# Ranking minibinder variants against a Fur family peroxide stress regulator

Target, a Fur family peroxide stress response regulator from Eubacteriales (possibly one domain of it): MKYSRQRAAILSFLQSRRDHPTAETVYTSVKEAFPNISLGTVYRNLNQLAEAGMIAKHSFGVLNIDHFDFNTSPHYHFVCTCCNAVIDLPMEPIDFAAIDAKASEGFDGLIEEHRLYFCGICKSCLDKTSRQASYGYVENGQAVPDCNCFPE

Starting minibinder, 63 residues: QSPGEERAAFYARHLDHAREIYRKNGPRMSERSKRKLMKIYREFMADYKEEKRKAALAAATGQ

Predicted starting complex, target first:
């Protein structure tokens, strides 16, 4: 099995995207070129690339689902709690070392990393919720906004 | 570009990416991470050289 060709295809797929795909999304795309590839092989390749620092691996939400990103430069993410979209925030990076240094005050352990992301409602879901909230769907006697903002 | 040139350029981009990662992050990388990066780099370099060799051979015999 030629891991080099498979890894290069995975990298190219990630390079072409901004939506922080899961391993399952990568697998679906790569399987078109490599029909016999397993999800397990794709996941191993993604982890090896992340360990080598060529991509970033992020875990979001309580389910701790891995998302992969070709951009390894420090930046922040936003997760829509309505549609689960993962969006790059345009804010300038803050000093990651300063956060870890502050957390280390009065703590005897070694802090090697932190994870910071923001949660809320994306613009698309806000627009739908605002339009739906006054005239929306009713369930169990309560108004229920329609938050189906992805995929288009 | 020919398909062979596209494949070689494909590997060349990822070789450049690996070199940039090493340049930027090398002082902070663990030895384990450096070894993994170099293994991936060597594999991409081998495929890059093979694609270049095949392209040169096709040009020489396709005349």
């Amino acid at each position: 099995m030629k891991y080099s060709r498979q890894r290069a295809a995975i990298l190219s797929f990630l390079q072409s995207r901004r939506d922080h795909p899961t391993a399952e999304t990568v697998y679906t795309s790569v399987k078109e070129a490599f029909p016999n590839i397993s999800l397990g092989t794709v996941y191993r390749n993604l982890n090896q690339l992340a360990e080598a620092g060529m991509i970033a691996k992020h875990s979001f939400g309580v389910l701790n689902i891995d998302h992969f990103d070709f951009n390894t430069s420090p930046h922040y993410h936003f997760v829509c709690t309505c549609c689960n979209a993962v969006i790059d925030l345009p804010m300038e990076p803050i000093d990651f070392a300063a956060i870890d240094a502050k957390a280390s005050e009065g703590f005897d352990g070694l802090i090697e990393e932190h994870r910071l992301y923001f949660c809320g409602i994306c613009k698309s879901c806000l627009d739908k919720t605002s339009r739906q909230a006054s005239y929306g769907y009713v369930e169990n006697g309560q108004a229920v906004p329609d938050c189906n903002c992805f995929p288009e | 570009q020919s398909p062979g040139e596209e494949r070689a350029a494909f590997y060349a981009r990822h070789l450049d990416h690996a070199r940039e990662i090493y340049r930027k992050n090398g002082p902070r990388m663990s030895e384990r991470s450096k070894r993994k990066l170099m293994k991936i780099y060597r594999e991409f370099m081998a495929d890059y050289k093979e694609e270049k060799r095949k392209a040169a051979l096709a040009a020489a015999t396709g005349q």

The site spans two helical stretches of the target, Ser4 to Gln15 and Gln48 to Ala52, plus loop residues including Met1, Gly53, Met54 and Phe70. Target Ala8, Leu11, Leu49, Ala52 and Met54 offer nonpolar surface, while Arg5, Arg7 and Glu51 supply charge. The binder meets this site with two helices.

All structures and binding outcomes here are computed rather than measured. Each trial is compared with the incumbent, the best design so far.

## Trial 1: K36M

The K36M variant's engagement with the target likely intensifies. Binder Lys36, on helix 2, lies against target Glu51 and Ala52 and forms a salt bridge with the glutamate. Methionine gives up that bridge, keeps both neighbours and also reaches target Gln48. Uncharged packing may suit this spot better than an ion pair does. K36M is carried forward.

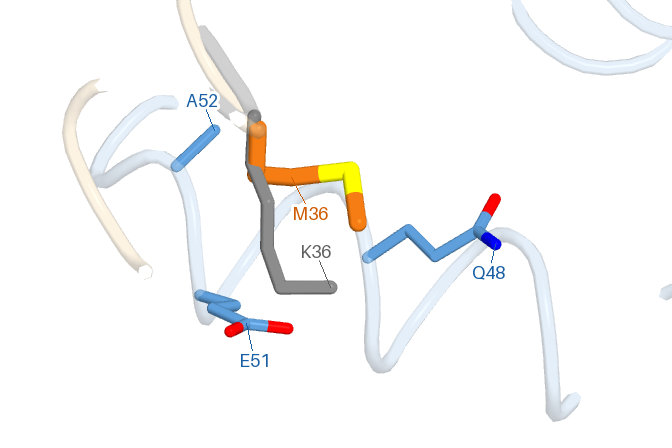
K36M beside target Gln48, Glu51 and Ala52, with the old side chain gray, the new one orange and target residues blue. In every panel, a dashed line is a polar contact in that particular model; the discussion ignores those that don't recur across predictions.

## Trial 2: M36Y

Binding is evaluated for M36Y, which is predicted to neither help nor hurt. Tyrosine covers target Gln48, Glu51 and Ala52, just as methionine does. Binder Ser33 gains a hydrogen bond to target Glu51, while binder Arg32 loses its salt bridge there. The ring seems to add little, and Met36 stays.

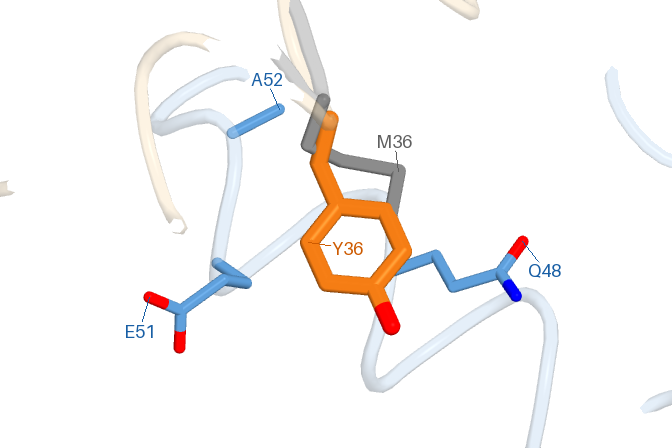
M36Y with target Gln48, Glu51 and Ala52.

## Trial 3: I40H

The edit is I40H, and the predicted outcome is a steep decline in binding. Binder Ile40, on helix 2, rests against target Arg7 and Leu49. With histidine, the binder cannot be placed reliably, so there are no new contacts to interpret. A polar ring is plausibly a poor substitute for branched hydrocarbon here.

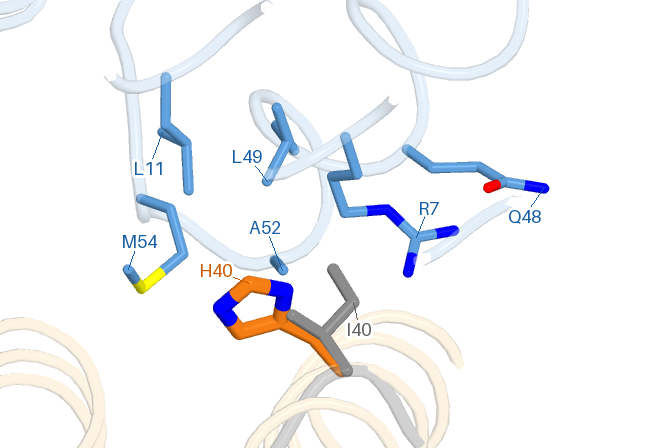
I40H among target Arg7, Leu11, Leu49, Ala52 and Met54.

## Trial 4: R32K and D47A

With R32K and D47A, both on helix 2, engagement likely strengthens. Binder Lys32 still touches target Glu51 but lacks arginine's salt bridge, and Ala47 only grazes target Ser4, to which aspartate donates no hydrogen but is hydrogen-bonded. Meanwhile, binder Ser33 gains hydrogen bonds to target Glu51. The helix may be seated better, though neither edit can be credited alone. Both are kept.

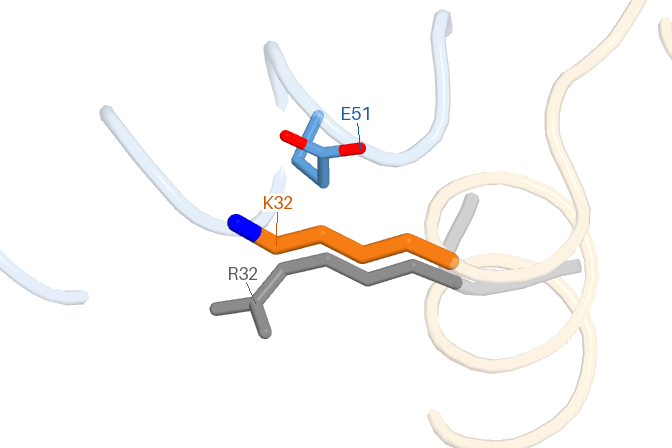
R32K next to target Glu51.

## Trial 5: F44W

F44W is predicted to hurt binding. In the incumbent, Phe44 on helix 2 contacts target Arg7 and Leu11. Tryptophan adds target Ser4, Ala8 and Met54, with a hydrogen bond to the Ser4 backbone. However, binder Ile21 and Ile40 lose target Met54, and binder His14 loses target Phe70. The larger ring may gain its contacts at the expense of packing elsewhere.

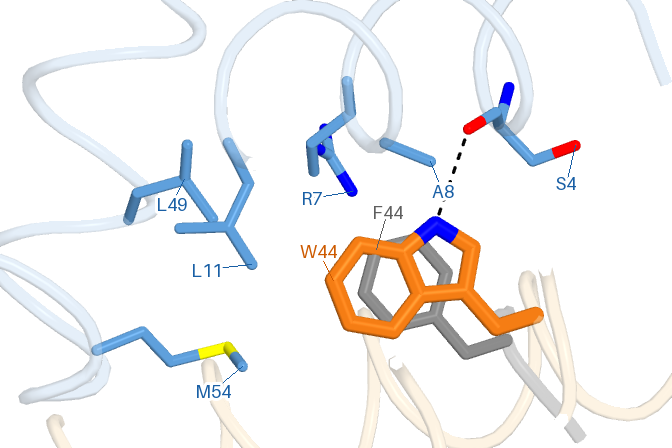
F44W with target Ser4, Arg7, Ala8, Leu11 and Met54.

## Trial 6: S33W

The binder receives S33W, and the expected outcome is essentially no change. Its Ser33, on helix 2, makes hydrogen bonds with target Glu51. Tryptophan instead leans on target Ala52 and bonds to its backbone, while binder Lys32 gains a salt bridge with target Glu51. It looks like an even trade, and Ser33 stays.

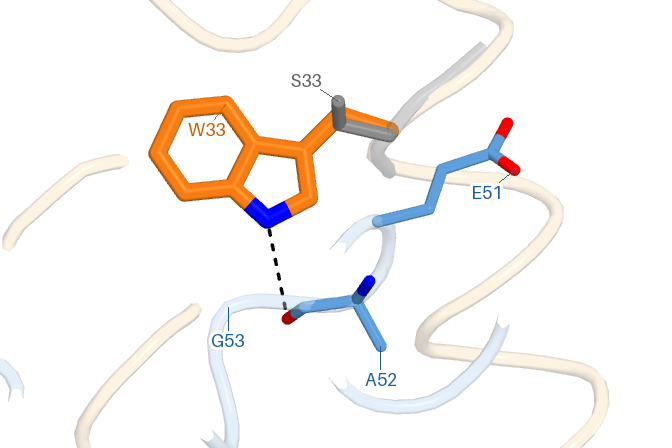
S33W near target Glu51, Ala52 and Gly53.

## Trial 7: K32E and A46I

With K32E and A46I on helix 2, engagement likely fades. Binder Glu32 still lies against target Glu51, but now brings two negative charges together. Binder position 46 makes no lasting contact as either alanine or isoleucine. Repulsion is a reasonable explanation, although contacts along helix 1 also shift and the edits are not tested separately.

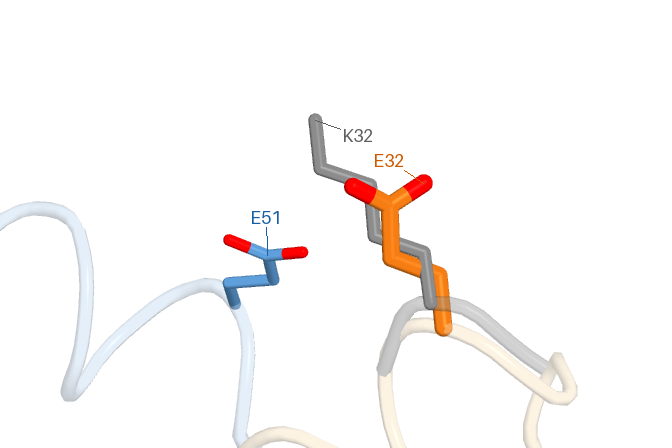
K32E next to target Glu51.

## Trial 8: Y11M

Binding is modelled for Y11M, which weakens it. Binder Tyr11, on helix 1, sits against target Ala8, whereas methionine only brushes target Ser4 and Ala8. A broad ring probably covers the small alanine better than a flexible chain can. The incumbent keeps its tyrosine.

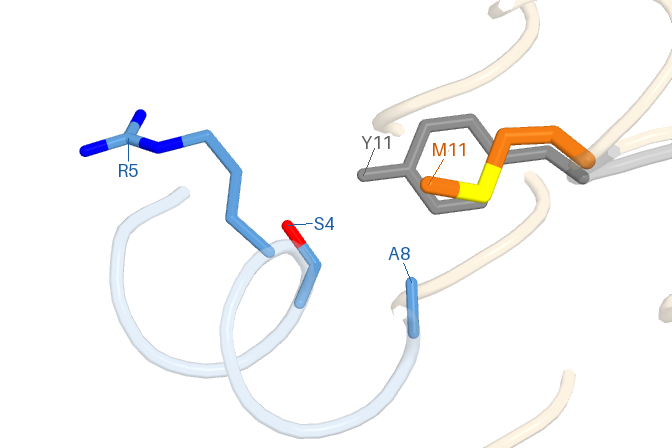
Y11M with target Ser4, Arg5 and Ala8.

## Trial 9: I40Q

For I40Q, the computed outcome is a large drop in binding. The incumbent's Ile40 touches target Arg7, Leu49 and Met54, while the glutamine variant yields no trustworthy bound arrangement. As with histidine, the likely cost is a polar group on a largely nonpolar patch.

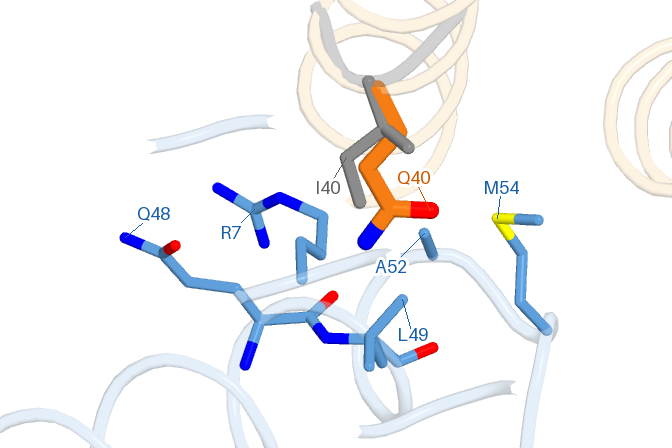
I40Q laid onto the earlier design's pose, with target Arg7, Gln48, Leu49, Ala52 and Met54.

## Trial 10: F10V

The F10V variant's hold on the target likely tightens. Binder Phe10, on helix 1, lies over target Ala8 and Ser12, which valine hardly reaches. Its neighbours gain instead: binder Tyr11 meets target Ser4, binder Arg13 hydrogen-bonds to target Gln15, and binder His14 bonds to the backbone of target Ala8. Some packing on target Met54 and Phe70 is lost, but removing the ring may let this part of the helix settle more comfortably. F10V is carried forward.

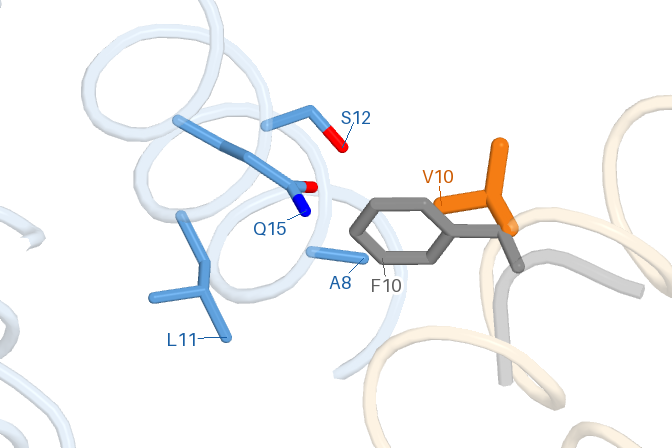
F10V with target Ala8, Leu11, Ser12 and Gln15.

## Trial 11: R7E and A18Y

R7E and A18Y, both on helix 1, are together predicted to hurt binding. Binder Arg7 sits near the like-charged target Arg5, and glutamate turns that pairing into a salt bridge. Binder Ala18 nestles against target Met54, which tyrosine scarcely contacts. A poor fit for the ring may outweigh the better charge match, but the pair cannot establish that.

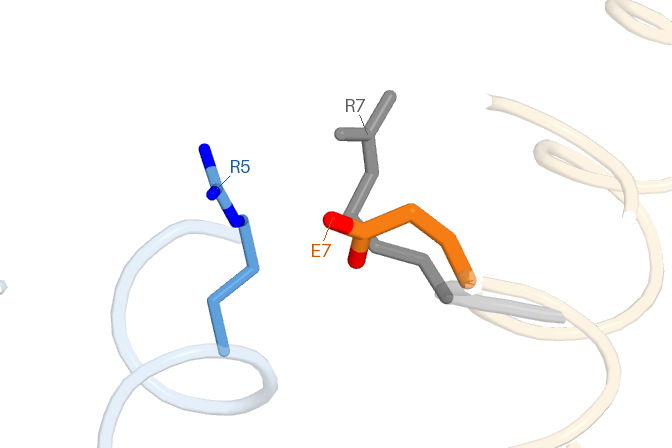
R7E beside target Arg5.

## Trial 12: A18L

The edit is A18L, and the expected result is a decline in binding. Leucine keeps alanine's contact with target Met54. However, binder Tyr11 comes off target Ala8, and the hydrogen bonds that binder Arg13 and His14 gain in trial 10 disappear. Extra bulk at position 18 may displace helix 1, which would also fit the tyrosine result.

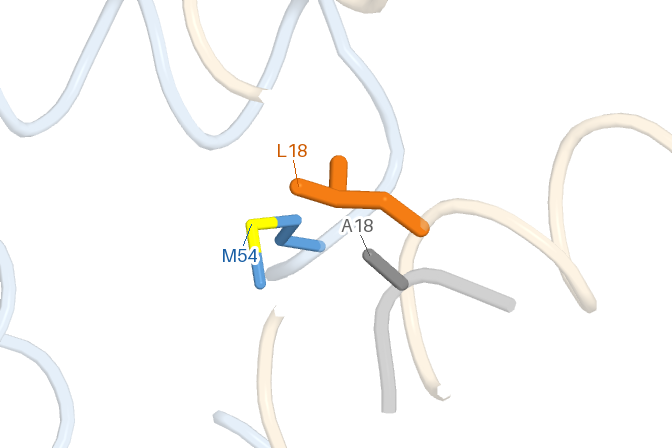
A18L beside target Met54.

## Trial 13: I21T and A47L

With I21T and A47L, engagement likely remains steady. On binder helix 1, threonine touches target Gly53 as isoleucine does. On helix 2, Ala47 contacts target Met1, and leucine extends to target Ser4 and Arg5. Binder Tyr11 loses target Ser4 and binder Arg13 loses its bond to target Gln15, so gains and losses may cancel. Neither edit is kept.

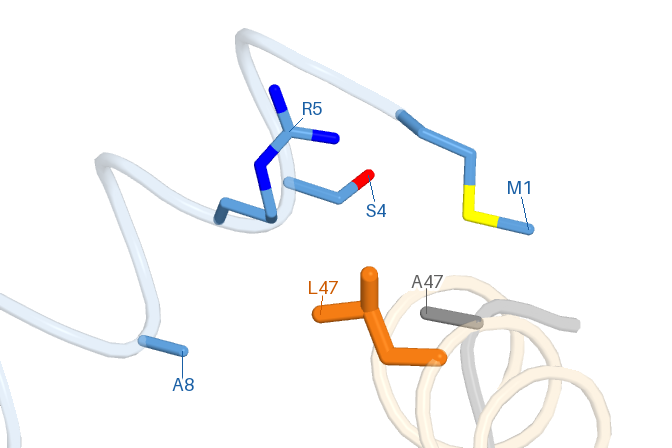
A47L with target Met1, Ser4, Arg5 and Ala8.

## Trial 14: H17L and I21F

Binding is computed for H17L with I21F, and the pair hurts it badly. Binder His17, on helix 1, hydrogen-bonds to the backbone of target Met54 and lies against both Met54 and Phe70. Leucine, whose side chain cannot form that bond, retains only Phe70. Binder Phe21 keeps isoleucine's contact with target Gly53, while binder His14 and Ser33 lose hydrogen bonds. Losing the histidine anchor is a plausible cause, though added bulk at 21 could contribute.

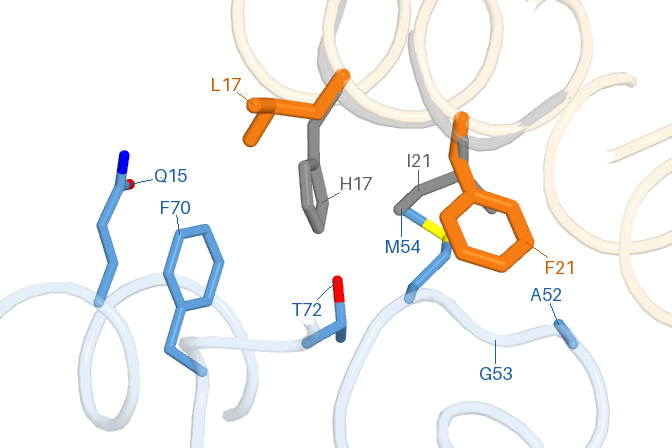
H17L and I21F with target Gly53, Met54 and Phe70.

## Trial 15: R13N and A46M

The binder receives R13N and A46M, with no appreciable change in predicted binding. On helix 1, asparagine preserves arginine's hydrogen bond to target Gln15. On helix 2, position 46 only skims target Met1 with either side chain. Similar contacts fit the similar ranking, and the incumbent stands.

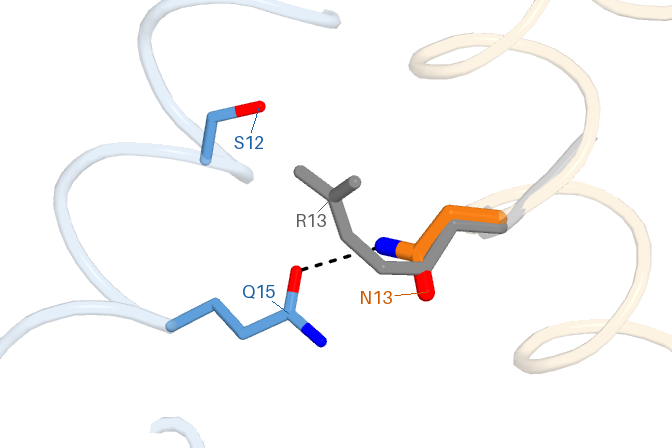
R13N near target Ser12 and Gln15.

## Trial 16: I40E

The I40E variant's engagement likely weakens. Glutamate forms a salt bridge with target Arg7 and touches target Met54, but loses isoleucine's contact with target Leu49. Binder Ser33 also loses hydrogen bonds to target Glu51. The ion pair may explain why this decline is milder than with histidine or glutamine, yet it apparently cannot replace nonpolar packing.

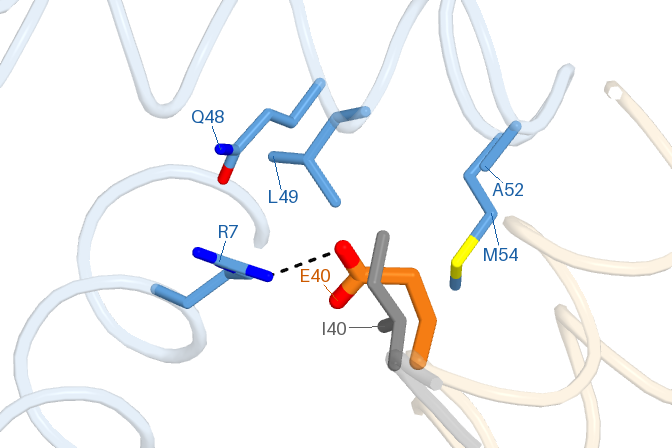
I40E among target Arg7, Gln48, Leu49, Ala52 and Met54.

## The best design and what this target wants

The top-ranked design is the one from trial 10: QSPGEERAAVYARHLDHAREIYRKNGPRMSEKSKRMLMKIYREFMAAYKEEKRKAALAAATGQ

It carries F10V, R32K, K36M and D47A, has a confidently modelled interface, and is predicted to bind far better than the start.

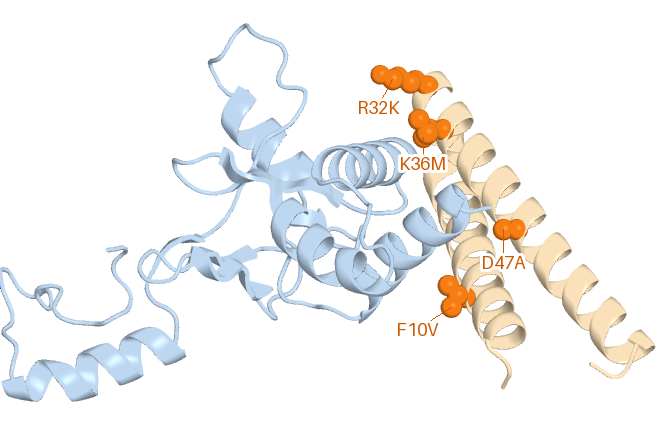
The final complex, with the target pale blue, the binder pale orange and side chains that differ from the start as orange spheres.

On binder helix 2, the predictions favor a nonpolar centre: Ile40 against target Arg7 and Leu49, and Phe44 against target Arg7, Ala8 and Leu11. Position 36 does well with an uncharged packing residue, methionine or tyrosine. Binder Ser33 supplies hydrogen bonds to target Glu51, although tryptophan ranks similarly.

On binder helix 1, they favor valine over phenylalanine at 10, tyrosine over methionine at 11, and a small residue at 18 facing target Met54. Binder His14 and His17 provide hydrogen bonds to the target backbone and look worth preserving, though neither is edited alone.

The predictions argue against polar residues at binder position 40, extra bulk at 18 or 44, the H17L and I21F combination, and probably negative charge beside target Glu51. An added salt bridge or a wider footprint is no guarantee of better predicted binding, so check what each edit costs across the rest of the interface.